Student: The target is a DUF1579 domain-containing protein, with this sequence: MRTAIRTFTLPSLLSKTFAAAFMIPFNLSLAAQQPVSNSVDMQHEAMRKLSFLAGHWSGPVTIVRGPGEALHLTQTENVEYKLDGLVLLIEGKSTSADGKVLFSALATIAYDDASHTYRFRAYNDGHYLDTELSVPVSGFSWSFTAGPAHIVNTMHLTSKGEWQEVTEATVGSNPPHRSVDMQLQHQP

The starting design is a 63-residue minibinder: MKIFKNFKFDFDNPDQVITEEDLKEFMEFIKLFPAFVRDALIYVYLVLYDRYIKNKKKKKKKK

Predicted structure:
């Protein structure tokens, strides 16, 4: 499978955007004179839209792994802004009833002002996911395609202010399969 | 991160066959993800495996 990551972008990005953005004196001097505070202000504004996530959250999570096996755990999410509000840090843990932490993840959300997209970066068990994040009002989601399947993770605040999050996989025309389902309460 | 790990397969096309090589490639792809994603991808693997088994049963005729 040699589908180059650079299907459309390689020739134009390398030959024009990269060089033109950097050294063309007339048009790019105007772009290159864009104040650093302008781009950082854009990042601050975008990141403020995630303020509903900040704080400490706890509640049930169900994790489905194969037929007939579900884990029923307690999820905690601790969410703090870092770097003067430019990065949102999310620390997640899934804990069994006897207090054992079975899963632990660290994620960041930041805004890429060049592409006008949010980036979600999450680490767990020595691996990571780095993907675009969609940020609708009072929610977020990410998705990607894996072979014949579409994987979607969706979070939203409920009308009661709960963190409701699900991860689903869809293969072809089959009904969605829910692998993660959590509903968290904000903690004082 | 230029790692391109997408496996393309039209599962709704009844003429497409899932091979043992496809299963092996998808399993290696799964290993690149954190556990919170792998659980969803394990489901996908099981769906592909079921199709692979059904393809093999069609070749064997009767059971």
């Amino acid at each position: 499978m040699r589908t180059a990551i650079r299907t459309f972008t390689l020739p134009s990005l390398l030959s024009k955007t990269f060089a033109a953005a950097f050294m063309i004196p007339f048009n790019l001097s105007l772009a290159a004179q864009q104040p650093v505070s302008n781009s950082v202000d854009m990042q601050h504004e975008a990141m403020r839209k995630l303020s509903f996530l900040a704080g400490h959250w706890s509640g049930p999570v169900t994790i489905v792994r194969g037929p007939g096996e579900a884990l029923h755990l307690t999820q905690t999410e601790n969410v703090e802004y870092k770097l003067d509000g430019l990065v949102l840090l999310i620390e997640g843990k899934s804990t069994s009833a006897d207090g054992k932490v079975l899963f632990s993840a660290l994620a960041t959300i930041a805004y890429d002002d060049a592409s006008h997209t949010y980036r979600f970066r999450a680490y767990n068990d020595g691996h990571y996911l780095d993907t675009e994040l969609s940020v609708p009002v009072s929610g977020f989601s990410w998705s990607f395609t894996a072979g014949p399947a579409h994987i979607v993770n969706t979070m939203h605040l409920t009308s009661k202010g709960e963190w409701q999050e699900v991860t689903e996989a869809t293969v072809g025309s089959n009904p969605p399969h829910r692998s993660v389902d959590m509903q968290l309460q904000h903690q004082p | 991160m230029k790692i391109f790990k997408n496996f393309k397969f039209d599962f709704d096309n009844p003429d497409q066959v899932i091979t043992e090589e496809d299963l092996k490639e998808f399993m290696e792809f799964i290993k690149l993800f954190p556990a919170f994603v792998r659980d969803a991808l394990i489901y996908v693997y099981l769906v592909l495996y079921d199709r692979y088994i059904k393809n093999k049963k069609k070749k064997k005729k009767k059971k």

Where does it sit on the target?

Tutor: On a largely hydrophobic surface of strands and their adjoining loops. The binder's second helix lies across the strands, with its first helix and N-terminal loop alongside. All the structures and outcomes we discuss come from a structural model, so they are plausible predictions that no measurement has verified.

Student: The first round substitutes Asp39→Pro in the binder's second helix. What happens?

Tutor: Predicted binding is much stronger, and this becomes the parent, the best design so far and the basis for further substitutions. Asp39 forms a salt bridge with the target's Arg65. Proline gives that up but still packs against Arg65 and also reaches the target's Ile63. Elsewhere, the binder's Leu41 gains contact with the target's Phe144. A compact nonpolar ring probably suits this spot better than a charge, although proline usually strains a helix.

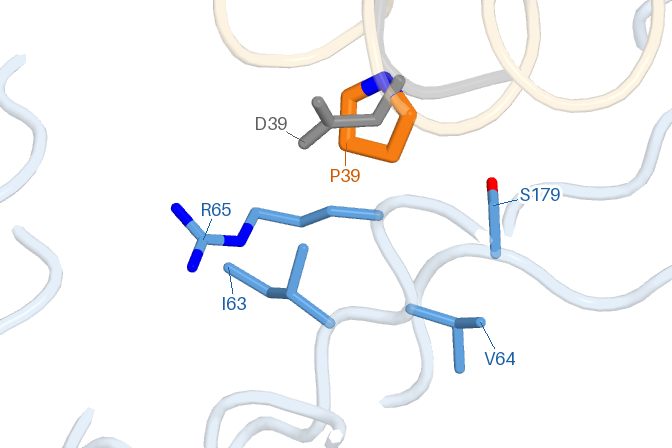
Asp39→Pro near the target's Ile63 and Arg65, with the old side chain gray, the new one orange and target residues blue. Here and below, any dashes link polar atoms that lie close in one sampled model; a bond that most other predictions lack is treated as absent in the text.

Student: What about Phe26→Trp, in the first helix?

Tutor: It ranks lower, so the parent stays. Phenylalanine rests on the target's Ala146, and tryptophan extends to Pro148 as well. However, the binder's Asp12 loses its packing on the target's Gly172 and Ser173 and its hydrogen bond to the Ser173 backbone. The larger ring may displace the binder's loop.

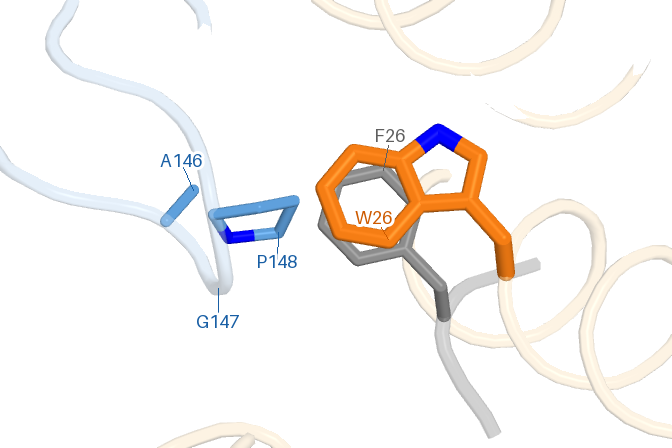
Phe26→Trp beside the target's Ala146, Gly147 and Pro148.

Student: And Pro34→Ser together with Val44→Phe?

Tutor: The pair is predicted to be very damaging. In the parent, Pro34, just before the second helix, nestles against the target's Asn124, His127, Tyr128 and Leu129, while Val44, within that helix, meets Ala149 and Val171. The variant cannot be placed reliably. Serine might loosen the turn, or phenylalanine might be too bulky, but the effects cannot be separated.

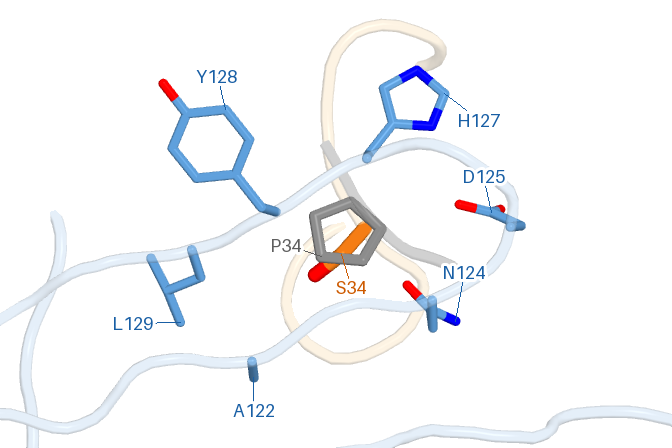
Pro34→Ser near the target's Asn124, His127, Tyr128 and Leu129.

Student: How do Phe26→Lys and Arg38→Lys fare?

Tutor: Computed binding goes down sharply. Phe26 lies on the target's Ala146, and Arg38, in the second helix, forms a salt bridge with its Asp125. Neither lysine holds a lasting contact, and the binder's Phe29 and Phe33 lose packing too. Keeping a positive charge at 38 does not preserve the bridge here, though the lost aromatic ring could equally explain the drop.

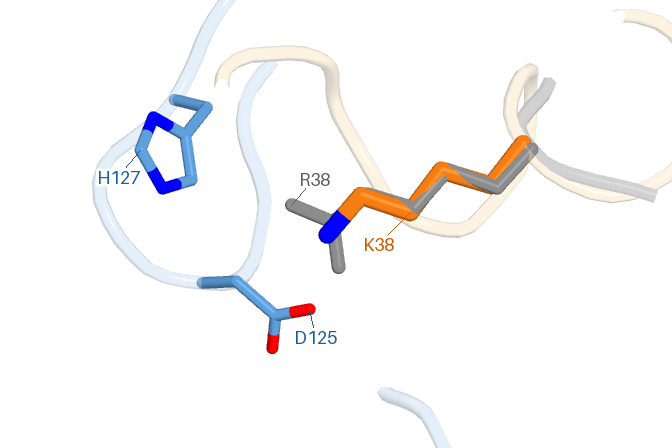
Arg38→Lys near the target's Asp125 and His127.

Student: Next come Phe9→Leu in the N-terminal loop and Phe36→Asn in the second helix.

Tutor: That design ranks far lower. Leucine retains the contact Phe9 has with the target's Pro148. Phe36, though, fills a patch formed by the target's Ala122, Asn124, Leu129 and Trp142, and asparagine only grazes Asn124. Putting a small polar group on that mostly nonpolar patch is the likelier cause, although it is not tried alone.

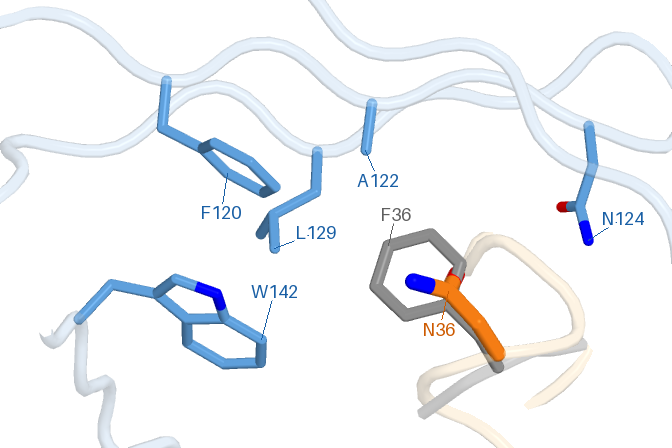
Phe36→Asn among the target's Ala122, Asn124, Leu129 and Trp142.

Student: What do Pro39→Glu and Tyr43→Ile do?

Tutor: They are expected to hurt badly. The parent's Pro39 packs against the target's Ile63 and Arg65, and Tyr43, a helical turn later, against Ala169 and His177. No dependable arrangement emerges for the variant. Glutamate restores a negative charge beside Ile63 and isoleucine removes a broad ring, so either could be responsible.

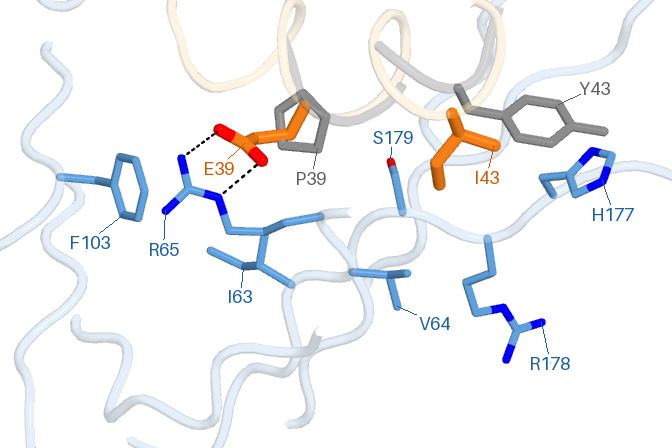
Pro39→Glu and Tyr43→Ile near the target's Ile63, Arg65 and His177.

Student: Suppose the second helix takes Leu41→Ile and Tyr43→His.

Tutor: Predicted binding is much weaker. Isoleucine keeps leucine's contacts with the target's Phe144 and Ile151, while histidine keeps His177 but no longer reaches Ala169. The binder's Pro34 and Ala35 also slip from the target's Leu129 and Phe103. A shorter ring at 43 or branching near the backbone at 41 may disturb the helix's seating, but these modest changes do not fully explain the drop.

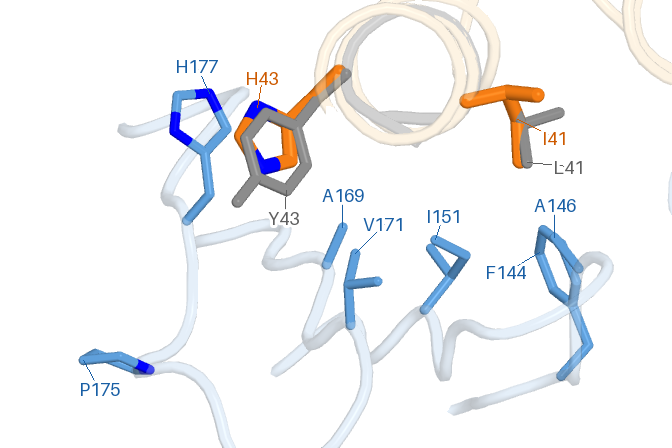
Leu41→Ile and Tyr43→His near the target's Phe144, Ile151, Ala169 and His177.

Student: How about Ala35→Phe with Leu41→Tyr?

Tutor: This ranks far below the parent. Ala35, at the start of the second helix, touches the target's Phe103 and hydrogen bonds through its backbone to Asn124. Leu41 sits against the target's Phe144 and Ile151. With both enlarged, the binder's position becomes uncertain. Crowding is a reasonable guess, at either site or both.

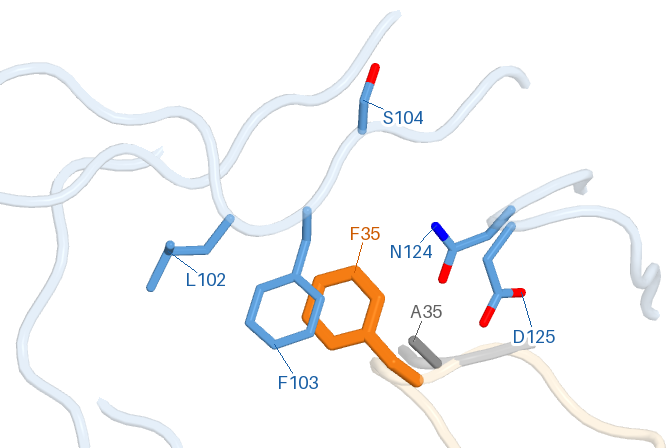
Ala35→Phe, overlaid on the parent's pose, near the target's Phe103, Asn124 and Asp125.

Student: And Leu48→Phe, further along that helix?

Tutor: It is predicted to be tolerated, with no clear gain, so the parent is kept. Both side chains pack on the target's Pro148, and the binder's Leu46 picks up the target's Gly66. Either hydrophobic shape seems adequate here.

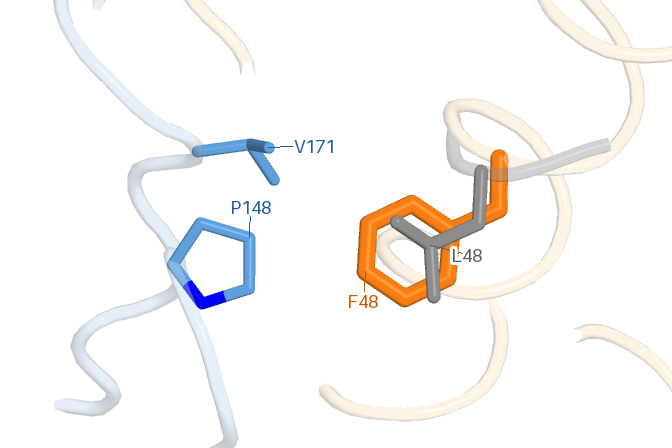
Leu48→Phe near the target's Pro148 and Val171.

Student: What follows from Phe4→Ser and Phe11→Met, both in the N-terminal loop?

Tutor: The pair is predicted to be advantageous, and this design becomes the parent. Serine drops the contact Phe4 has with the target's Gly147, while methionine keeps those of Phe11 with Pro148 and Val171. The binder's Val44 and Leu46 gain packing on the target's Pro148 and Gly66, though Phe26, Pro34 and Ala35 lose some. Flexible methionine may let the helix settle closer, but neither substitution can be credited individually.

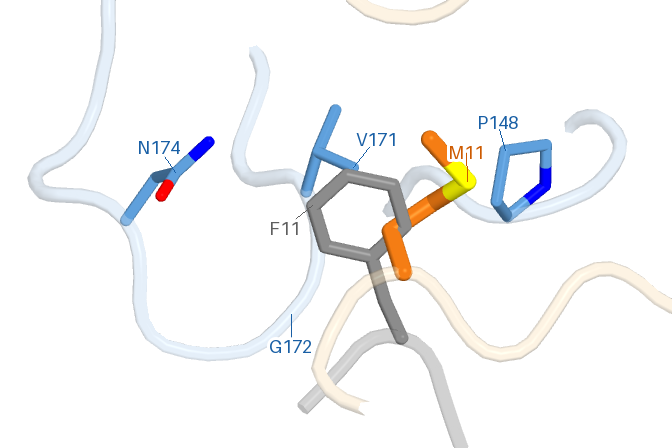
Phe11→Met near the target's Pro148, Val171 and Gly172.

Student: What about Leu32→Gln, at the end of the first helix?

Tutor: Computed binding hardly moves, and leucine stays. Leu32 hydrogen bonds to the target's His127 through its backbone, whereas glutamine just brushes that residue. Neither that bond nor the leucine side chain appears essential.

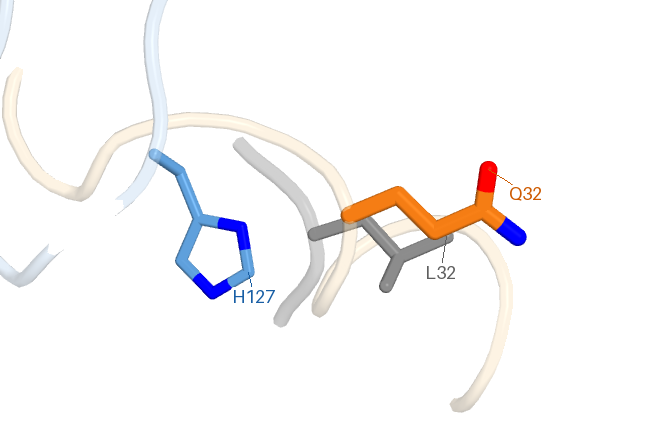
Leu32→Gln beside the target's His127.

Student: And Lys59→Ala?

Tutor: It ranks level with the parent and is not carried forward. This position is in the lysine-rich end of the second helix, where neither residue makes a persistent contact with the target, so little change is unsurprising.

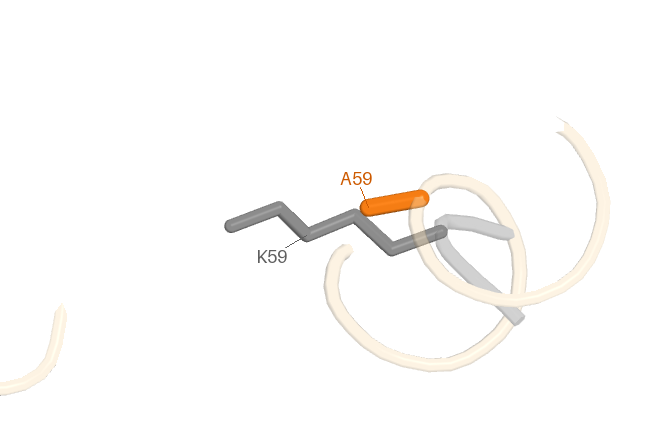
Lys59→Ala, with no target residue close enough to be drawn.

Student: How does the design respond to Pro39→Phe and Val44→Glu?

Tutor: Computed binding falls steeply. Phenylalanine keeps the target's Ile63 and Arg65 and adds Phe103. Glutamate keeps Val171 and hydrogen bonds to the target's His177, but gives up valine's packing on Pro148 and Ala149. The binder's Phe9, Asp12 and Val37 lose contacts too. A charge on that nonpolar patch may be costly, or the larger ring may shift the helix. New contacts alone do not ensure a better design.

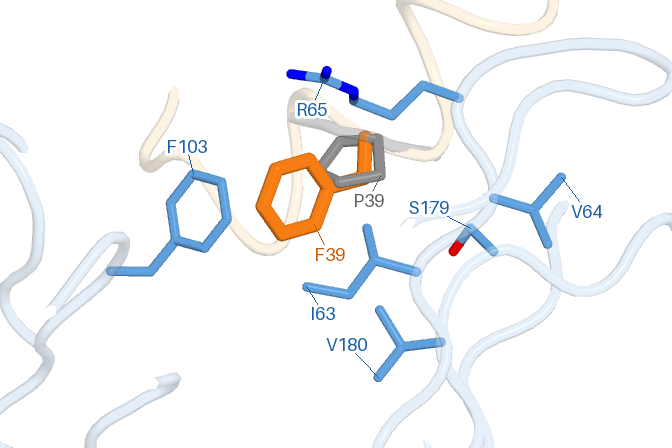
Pro39→Phe near the target's Ile63, Arg65 and Phe103.

Student: What of Ala35→Gly with Ile53→Glu?

Tutor: Predicted binding is essentially unchanged, so the parent remains. Glycine keeps alanine's backbone hydrogen bond to the target's Asn124 and adds another to Asp125. Position 53, late in the second helix, stays clear of the target with either side chain.

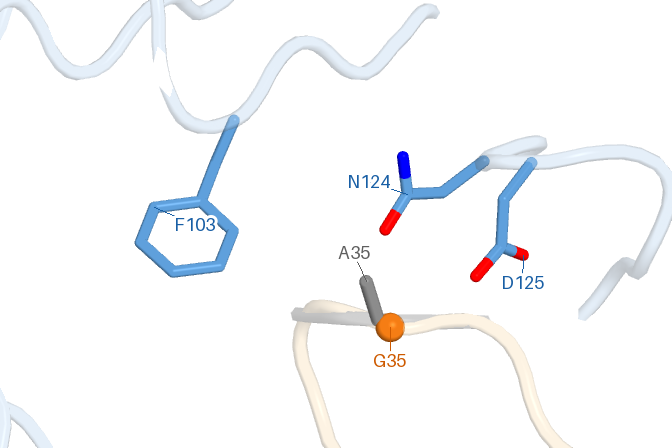
Ala35→Gly near the target's Phe103, Asn124 and Asp125.

Student: And Phe26→Tyr with Pro39→Leu?

Tutor: Together they are expected to hurt a great deal. In this parent, Phe26 only skims the target's Ala146 and Pro148. Tyrosine hydrogen bonds to the Ala146 backbone and packs on Pro148. Leucine touches the target's Ile63 and Arg65, as proline does, while the binder's Leu46 loses the target's Gly66. The contacts do not account for so large a loss. Proline's shape or backbone constraint may matter, but tyrosine could also be responsible.

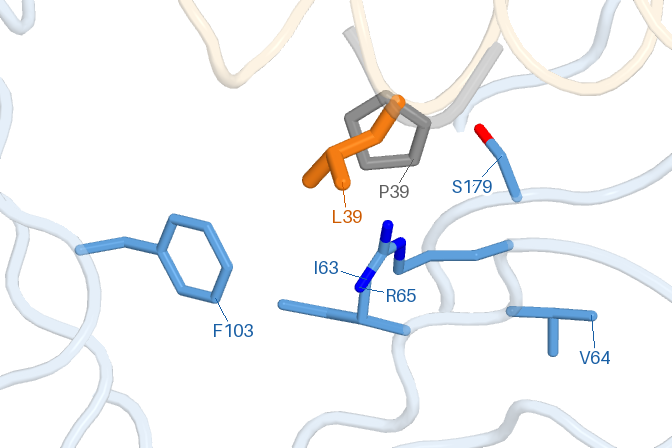
Pro39→Leu near the target's Ile63, Arg65 and Phe103.

Student: What does Ala35→Gly do on its own?

Tutor: It ranks about the same as the parent, and alanine is retained. The backbone again bonds to the target's Asp125 as well as Asn124. Glycine's greater flexibility may offset the added bond. This also suggests that Ile53→Glu is close to neutral.

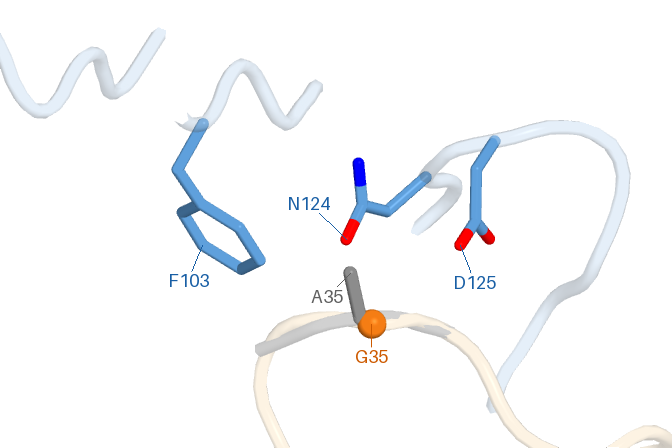
Ala35→Gly alone, beside the target's Asn124 and Asp125.

Student: Which design is best overall?

Tutor: The one carrying Phe4→Ser, Phe11→Met and Asp39→Pro. It ranks far above the start, and its interface is predicted with confidence. Its sequence is: MKISKNFKFDMDNPDQVITEEDLKEFMEFIKLFPAFVRPALIYVYLVLYDRYIKNKKKKKKKK

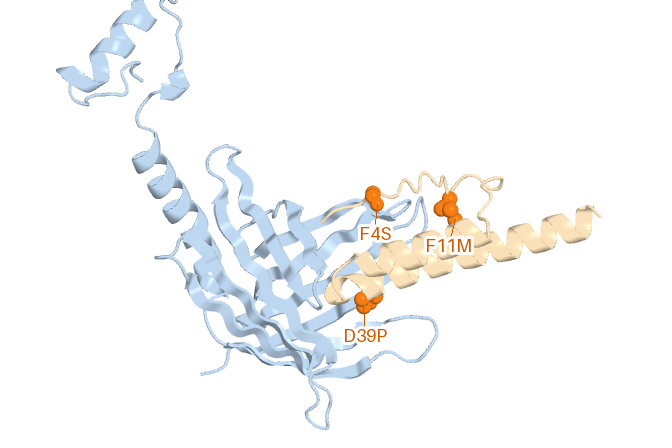
The final complex, target pale blue and binder pale orange, with side chains that differ from the start as orange spheres.

Student: So what does this target want from a binder?

Tutor: The predictions favor a closely fitting hydrophobic helix. The clearest preference is proline over aspartate at binder position 39, against the target's Ile63 and Arg65. Other positions are judged mostly from paired substitutions, so they are less certain.

The favored helix places aromatic Phe36 on the target's Leu129 and Trp142, and Tyr43 on Ala169 and His177. It sets leucine at 41 against the target's Ile151, and small, nonpolar Val44 against Pro148, Ala149 and Val171. Pro34 and a small residue at 35 lead into it, and Arg38 pairs with the target's Asp125.

In the binder's loop, the predictions favor Met11 on the target's Pro148 and Val171, in combination with Ser4, and Asp12 hydrogen bonding to the target's Ser173. Binder positions 32, 48, 53 and 59 tolerate the substitutions tried.

The predictions argue against tryptophan in place of Phe26 and, more tentatively, against polar or charged residues at 36 and 44, bulky rings at 35, 41 and 44, smaller side chains at 43, and giving up Pro39.